# Editing a nanobody against a bacterial GH16 domain-containing protein

The target is a bacterial GH16 domain-containing protein: MRSAQILGIAFVSSIAFAPLAEAKSVSFSGYQWEVRGGQGGPGPNTWDDRNAWVDANGYLHLKIAWRNGRWTAAEVYMPQQRLGFGTYQFKVIGRPDLFDDNVVLGLFNYTRPDVGPDATNEIDIEFAKWGGSQPQMGNWAVYPAVTGIPYSHQAYPISLGGTYSTHRFQWSSSQVFFQALHGHQDGNVNQMASWLFNPPDSVQRVPQNPLPVHMNFWLFQGRAPKNGQEAEVVIAEFKFTPAP

Starting nanobody, numbered sequentially along its chain: QVQLVESGGGSVQAGGSLRLSCAASGSTSSVYVMGWFRQAPGKEREGVAALITPIDFPYYANSVKGRFTVSLDNAKNTVYLQMNSLKPEDTALYYCAAKKSSGVVQLRASNFDYWGQGTQVTVSA

Co-folded model of the target and the binder:
Amino acid sequence: MRSAQILGIAFVSSIAFAPLAEAKSVSFSGYQWEVRGGQGGPGPNTWDDRNAWVDANGYLHLKIAWRNGRWTAAEVYMPQQRLGFGTYQFKVIGRPDLFDDNVVLGLFNYTRPDVGPDATNEIDIEFAKWGGSQPQMGNWAVYPAVTGIPYSHQAYPISLGGTYSTHRFQWSSSQVFFQALHGHQDGNVNQMASWLFNPPDSVQRVPQNPLPVHMNFWLFQGRAPKNGQEAEVVIAEFKFTPAP
Amino acid sequence: QVQLVESGGGSVQAGGSLRLSCAASGSTSSVYVMGWFRQAPGKEREGVAALITPIDFPYYANSVKGRFTVSLDNAKNTVYLQMNSLKPEDTALYYCAAKKSSGVVQLRASNFDYWGQGTQVTVSA
Repeated sequence: MRSAQILGIAFVSSIAFAPLAEAKSVSFSGYQWEVRGGQGGPGPNTWDDRNAWVDANGYLHLKIAWRNGRWTAAEVYMPQQRLGFGTYQFKVIGRPDLFDDNVVLGLFNYTRPDVGPDATNEIDIEFAKWGGSQPQMGNWAVYPAVTGIPYSHQAYPISLGGTYSTHRFQWSSSQVFFQALHGHQDGNVNQMASWLFNPPDSVQRVPQNPLPVHMNFWLFQGRAPKNGQEAEVVIAEFKFTPAP
Repeated sequence: QVQLVESGGGSVQAGGSLRLSCAASGSTSSVYVMGWFRQAPGKEREGVAALITPIDFPYYANSVKGRFTVSLDNAKNTVYLQMNSLKPEDTALYYCAAKKSSGVVQLRASNFDYWGQGTQVTVSA
């Protein structure tokens, strides 16, 4: 006799709640970062909090991994801090010039509901070929401060002689200046490319409010890497220098 | 049209200094980048330094960092390349170049629209 005893109070057992899981957090470059989990855009992707971690050297790893029959991606973001005008510098270890056509690395700031909707208030450094539709791997974008204005974007070729590169944007109320440089450095040496976005209507086309920083490593349209291989990139340092 | 005229080349011993000038004339108000390139015998032309003029922002090839300085005199429409601690490997024909269009800047010859005729720099051991 197996009684399916409906523990009416098995509802009591079922109300023995699993504790609410605290979101994973990491310390990197002197900031606190939340590690994303769950399903959602861009893509969409499955975000797995095991795909981002800080190693013994203090370096942030972002991984695209095959886990339990599905592809998973990584994102970290500032849960509370918002950074304003200044220089945003990312030191990268890896070969973003050789990423699979479906792989995307994003180093960016991003809007929040109190600032503006999606497709506004965003400054991007991205490495992507968007599924192979674009021949250049390098991408820079500025999303406007207001709705109804299209974003501005530049693609550029990137070819690394090694695994170390430095990527920046300098943000003011009137402009955004992007740089891509060979090697890890704080200076302006061996630059691969730059772009000055200085529109005359800057109050509308350049973000005007402090924003949180995000870093993500994900699959374009949620599609598997074409080569079927996992991918990993390392961010050795994020440095913010406030404008005077 | 933009015309570029370089001057200040010459011969110097290793460790010495030279200052190159590039005078720009014509439709100069819309010049976006002023750059310096060089070409040694048997080599391809390479970027040395550039200045993004709207923001007075210089940048340099790794081989010249800390030794060369690019600057602009807006009143004279003249860009300078101050070359210090010169080495024999700096021997080349030096060209001034200008880019008028905004957009992505790379220190590559194909990115520049206007060129000077060049000035020779020779550094002896």

All structures and outcomes described here are computed predictions, and none has been checked by experiment.

## Design 1: Y32N+I52G

Making Y32N+I52G in the starting nanobody is predicted to be very harmful. Originally, Y32 in CDR1 rests against target L196 and hydrogen-bonds to its backbone, while I52 in CDR2 lies against target F177. Both edits remove nonpolar surface from these hydrophobic strand residues. The variant cannot be placed reliably on the target, and the two effects cannot be separated. The starting nanobody remains the incumbent, the best design so far.

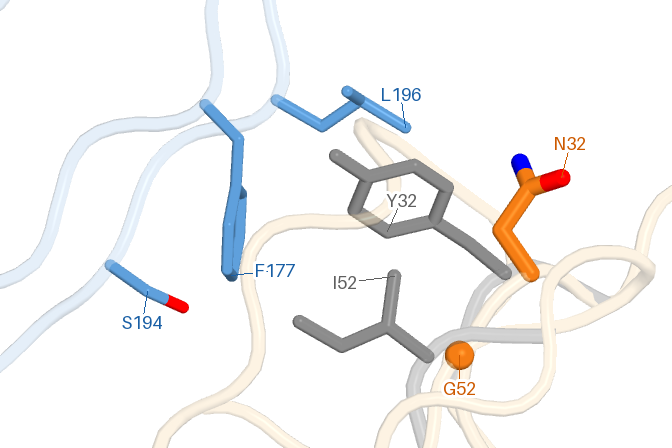
Y32N+I52G laid onto the earlier pose near target F177, S194 and L196, with old side chains gray, new ones orange and target residues blue. Throughout, dashed lines are the polar contacts of just the one model drawn; a bond that most other predictions lack is treated as absent in the text.

## Design 2: F57V

The CDR2 edit F57V is predicted to be harmless, with no clear benefit. Phenylalanine reaches target F177, Q179 and N188, whereas valine touches only F177. The backbone of binder P58 gains a hydrogen bond to target N188, and binder Q106 loses contact with target P157. Gains and losses may roughly cancel, and the incumbent stays.

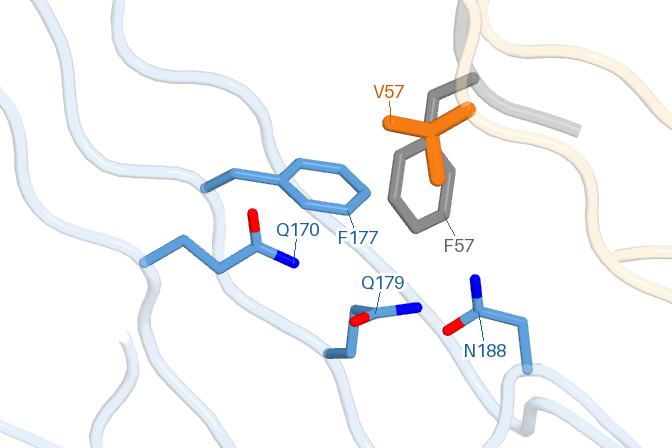
F57V beside target Q170, F177, Q179 and N188.

## Design 3: Y59I

With Y59I in CDR2, predicted affinity rises. Tyrosine lies against N188 and Q191 in a target loop, and isoleucine keeps only the Q191 contact. A lost contact does not itself explain a gain, but a compact aliphatic group may fit beside this loop more comfortably than an aromatic ring. Y59I is carried forward.

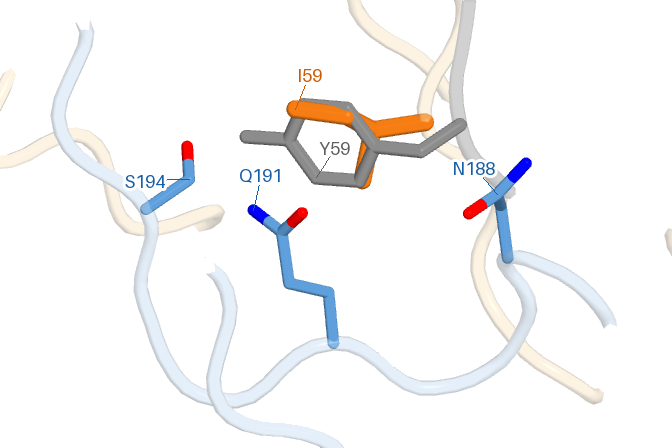
Y59I with target N188, Q191 and S194.

## Design 4: I55V

I55V is predicted to diminish binding. In CDR2, I55 bridges target F177 and L196. Valine, one carbon smaller, holds L196 but no longer reaches F177. A new hydrogen bond from the binder's P58 backbone to target N188 apparently fails to offset the thinner hydrophobic packing, and I55 stays.

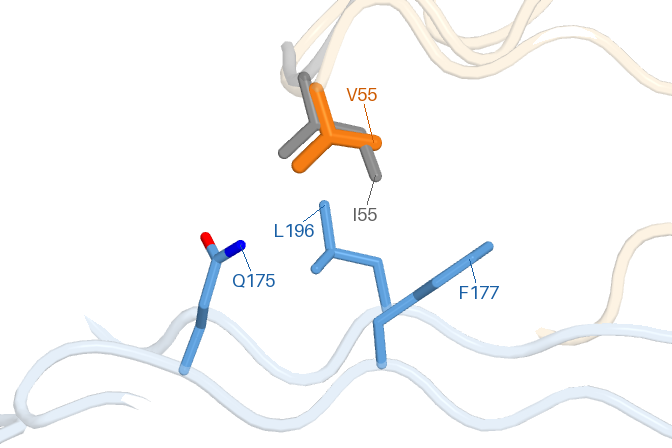
I55V near target Q175, F177 and L196.

## Design 5: I55D

Predicted affinity falls steeply with I55D. A carboxylate replaces the hydrocarbon that covers target F177 and L196, and no dependable binding arrangement emerges. The likely difficulty is that aspartate must shed water to sit there, while neither nonpolar side chain can compensate its charge. The edit is dropped.

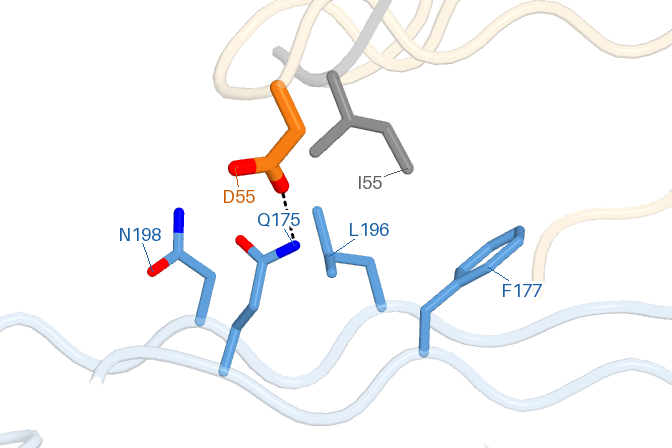
I55D with target Q175, F177, L196 and N198.

## Design 6: F57V in the presence of I59

Made in the incumbent that carries I59, F57V is predicted to boost binding. Valine again keeps target F177 and gives up Q179 and N188, while the binder's P58 backbone bonds to N188. This time binder Q106 loses nothing, although binder V104 parts from target W140. Since the same edit is neutral alongside Y59, these nearby positions probably influence each other in fitting CDR2 against the target loop. The incumbent now carries F57V+Y59I.

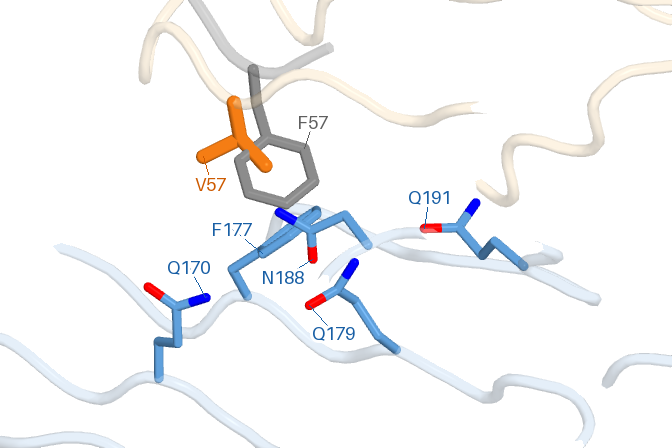
F57V among target Q170, F177, Q179, N188 and Q191.

## Design 7: I59T

I59T is predicted to be harmful. Threonine preserves isoleucine's contact with target Q191 and adds a hydrogen bond to the target's N188 backbone, while binder Y32 loses its packing against target L196. The new bond may merely replace one to water, too little return for the nonpolar surface surrendered. I59 is retained.

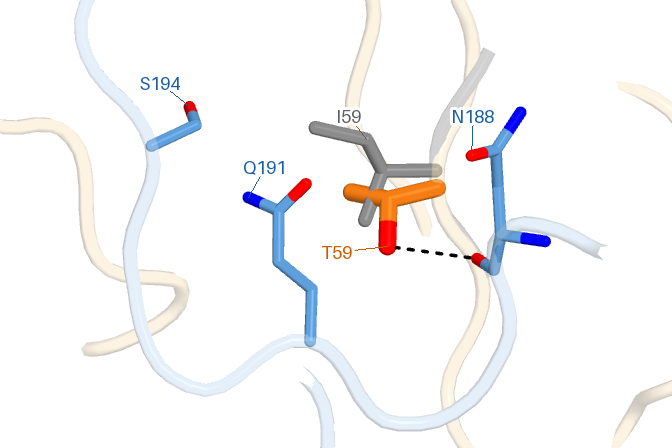
I59T beside target N188, Q191 and S194.

## Design 8: Y32N

On its own, Y32N leaves predicted affinity essentially unchanged. The incumbent's tyrosine leans on target L196, whereas asparagine finds no lasting partner. In CDR3, V104 regains target W140 and Q106 picks up target P157. The ring thus seems dispensable, which casts suspicion on I52G in design 1, although the backgrounds differ. The incumbent is unchanged.

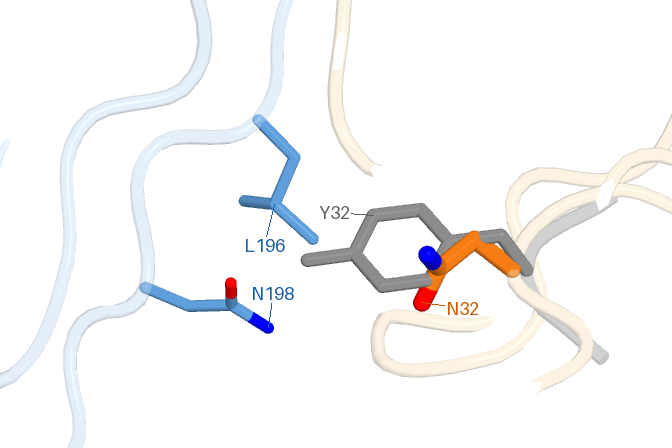
Y32N near target L196 and N198.

## Design 9: P58Y+G103A

P58Y+G103A is predicted to diminish binding severely. In the incumbent, the P58 backbone bonds to target N188, and G103 in CDR3 grazes target Q154, S194 and W195. The variant has no trustworthy placement from which to read new contacts. Proline restricts the backbone and glycine permits unusual turns, so either replacement could reshape a binding loop. Neither is kept.

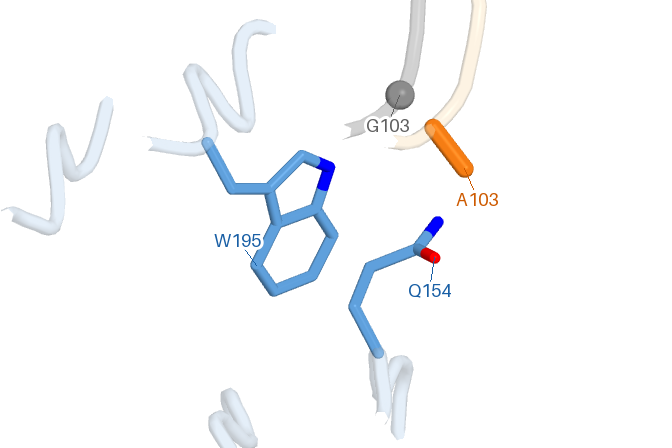
G103A laid onto the earlier pose, beside target Q154 and W195.

## Design 10: I55L+P58H

With I55L+P58H, predicted affinity falls sharply. Leucine touches target F177 but misses L196, and histidine only brushes target N188, without the backbone hydrogen bond that P58 makes. Binder P54 also loses target L196, and binder N62 loses target V189. Such scattered losses suggest a shift of CDR2 and the adjoining framework, which cannot be assigned to either edit alone. The incumbent stands.

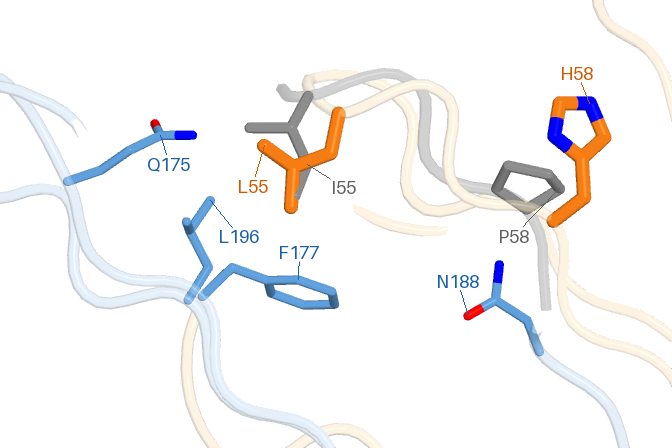
I55L+P58H with target Q175, F177, N188 and L196.

## Design 11: I55V in the presence of V57

Alongside V57, I55V is predicted to be harmful. Here valine reaches both target F177 and L196, just as isoleucine does, so the contacts offer no direct explanation. The smaller side chain may fill the space between them less completely, a reading that also fits design 4. I55 stays.

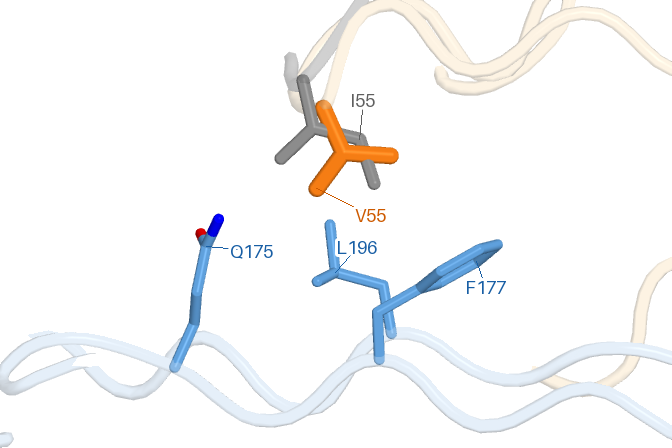
I55V beside target Q175, F177 and L196.

## Design 12: G103A+V104I

The CDR3 pair G103A+V104I is predicted to diminish binding. Alanine keeps glycine's glancing contacts with target Q154 and W195 but not S194, and isoleucine meets target Q154 and Y156 as valine does. Each edit adds a carbon without finding a new partner. Crowding against the target strands is possible, but either edit could be responsible, and both are dropped.

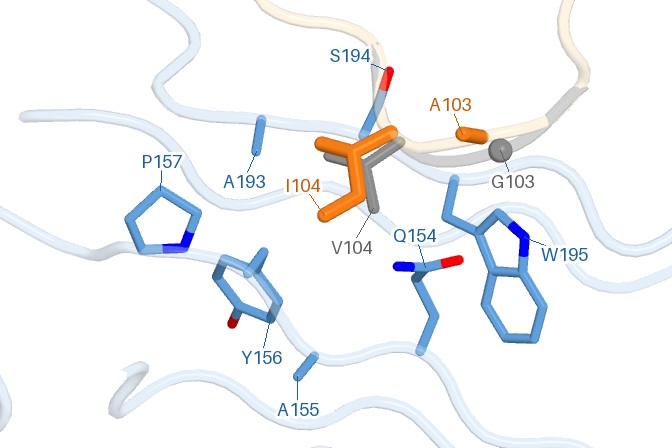
G103A+V104I amid target Q154, Y156, S194, W195 and their neighbors.

## Design 13: Y32N+L107N

Y32N+L107N is predicted to be helpful. N32 again gives up tyrosine's contact with target L196. In CDR3, L107 has no persistent partner, whereas N107 lightly touches target Q191 and M192. Binder V104 gains target W140, and binder Q106 gains target P157 while losing A193 and its hydrogen bond to the M192 backbone.

Y32N alone brings the same W140 and P157 contacts to the same incumbent without benefit, so L107N appears to make the difference, by itself or together with N32. A polar amide may suit the interface rim better than leucine, though such faint contacts do not establish this. Both edits join the incumbent.

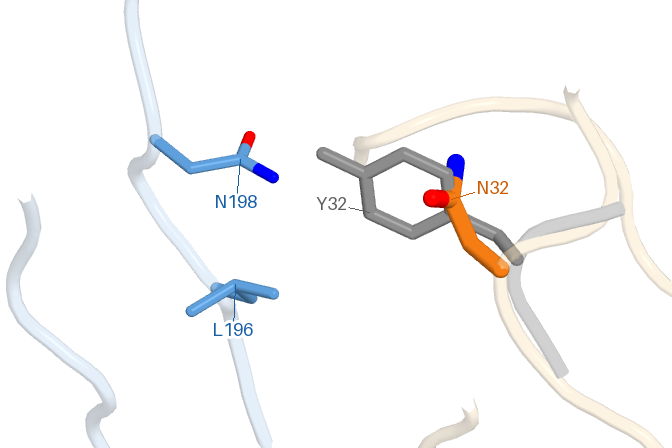
Y32N with target L196 and N198.

## Design 14: I52A+V105F

I52A+V105F is predicted to be strongly harmful. Alanine still touches target F177, and phenylalanine preserves valine's main-chain hydrogen bond with target S194. Binder Q106 even recovers target M192 and A193, so the contacts do not account for the decline. Alanine may cover F177 too thinly, or the new ring may be too bulky for its surroundings. Neither edit is adopted.

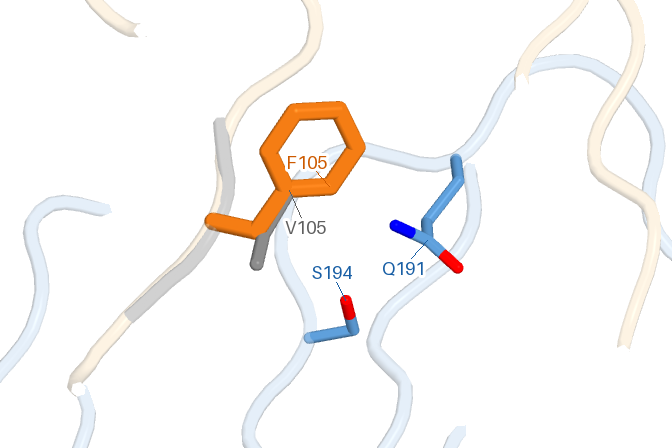
V105F near target Q191 and S194.

## Design 15: V105I

Predicted affinity falls with V105I. Both residues pair their backbone with that of target S194, but the neighboring binder Q106 now loses target P157. Extra bulk may nudge CDR3 out of position even though the bond to the strand survives. V105 remains.

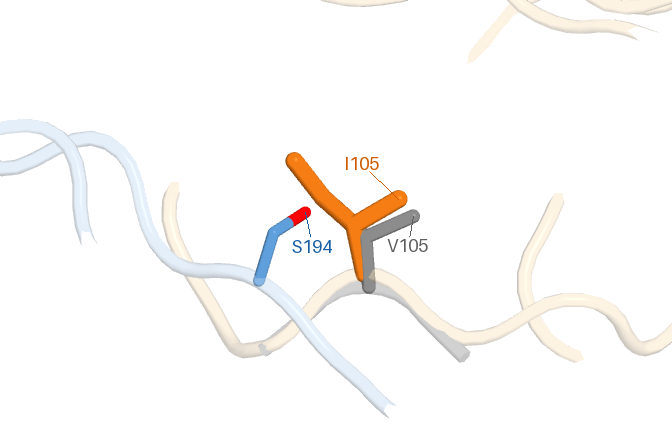
V105I beside target S194.

## Design 16: I59Y

Restoring the original tyrosine through I59Y is predicted to diminish binding. The ring touches target N188 as well as Q191, where isoleucine touches only Q191. This mirrors design 3 and supports the inference that fit beside the loop matters more than reach. The incumbent keeps I59.

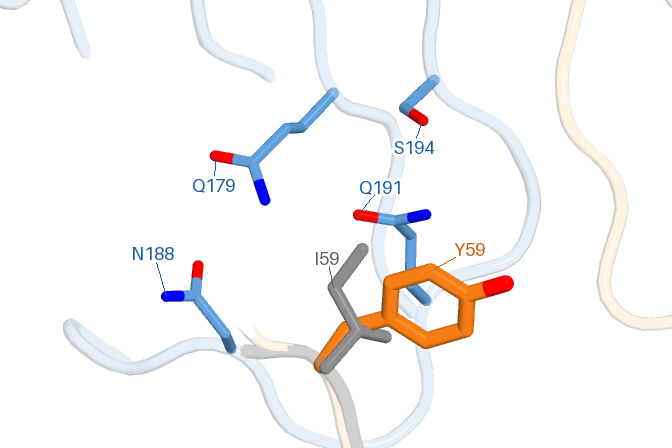
I59Y among target Q179, N188, Q191 and S194.

## Design 17: I55L

By itself, I55L is predicted to be harmful. Leucine matches isoleucine in size and likewise contacts target F177 and L196, so no lost partner explains the result. Moving the branch one carbon outward probably gives a less complementary shape. The edit is not kept.

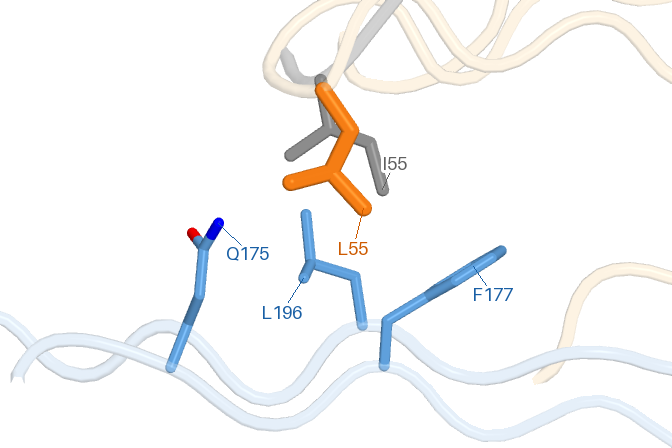
I55L with target Q175, F177 and L196.

## The final nanobody

The best overall is design 13, which carries Y32N+F57V+Y59I+L107N. Its predicted binding is far better than that of the starting nanobody, and its interface is modelled with confidence.

Final sequence: QVQLVESGGGSVQAGGSLRLSCAASGSTSSVNVMGWFRQAPGKEREGVAALITPIDVPIYANSVKGRFTVSLDNAKNTVYLQMNSLKPEDTALYYCAAKKSSGVVQNRASNFDYWGQGTQVTVSA

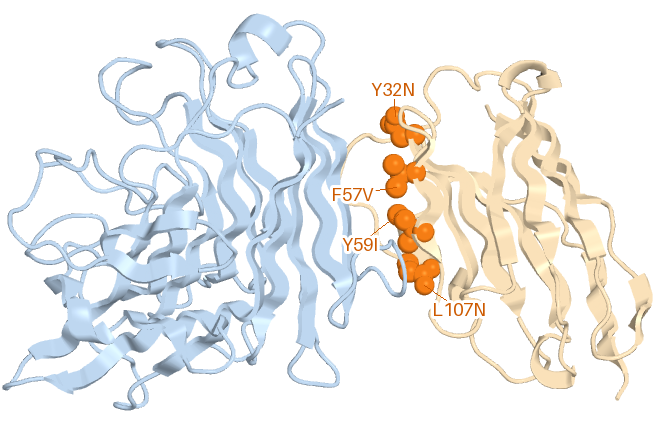
The final complex, with the target pale blue, the binder pale orange and side chains that differ from the start as orange spheres.

## What this target wants from a binder

The predictions favor closely fitted aliphatic side chains over target F177 and L196, supplied by binder I52, P54, I55 and V57. Position 55 prefers isoleucine to valine or leucine, and aspartate there is especially unfavorable. Both designs that shrink I52 fare very poorly, although each contains another edit.

Along the target loop from N188 to Q191, they favor backbone hydrogen bonds from binder P58 and Y60, supported by packing from I59 and the framework residues N62 and K65. Isoleucine at 59 is preferred to aromatic tyrosine or polar threonine, and valine at 57 helps in its presence. Proline is the safer choice at 58, though its replacements appear only in paired edits.

In CDR3, the favored arrangement bonds the backbones of S102 and V105 to target W195 and S194, respectively. Binder V104 sits against target W140, Q154 and Y156, and binder Q106 against target P157. Added bulk across binder positions 103 to 105 is best avoided, with the most direct evidence at 105. At the rim, binder position 32 needs no aromatic ring, and with asparagine there, the predictions favor asparagine over leucine at 107.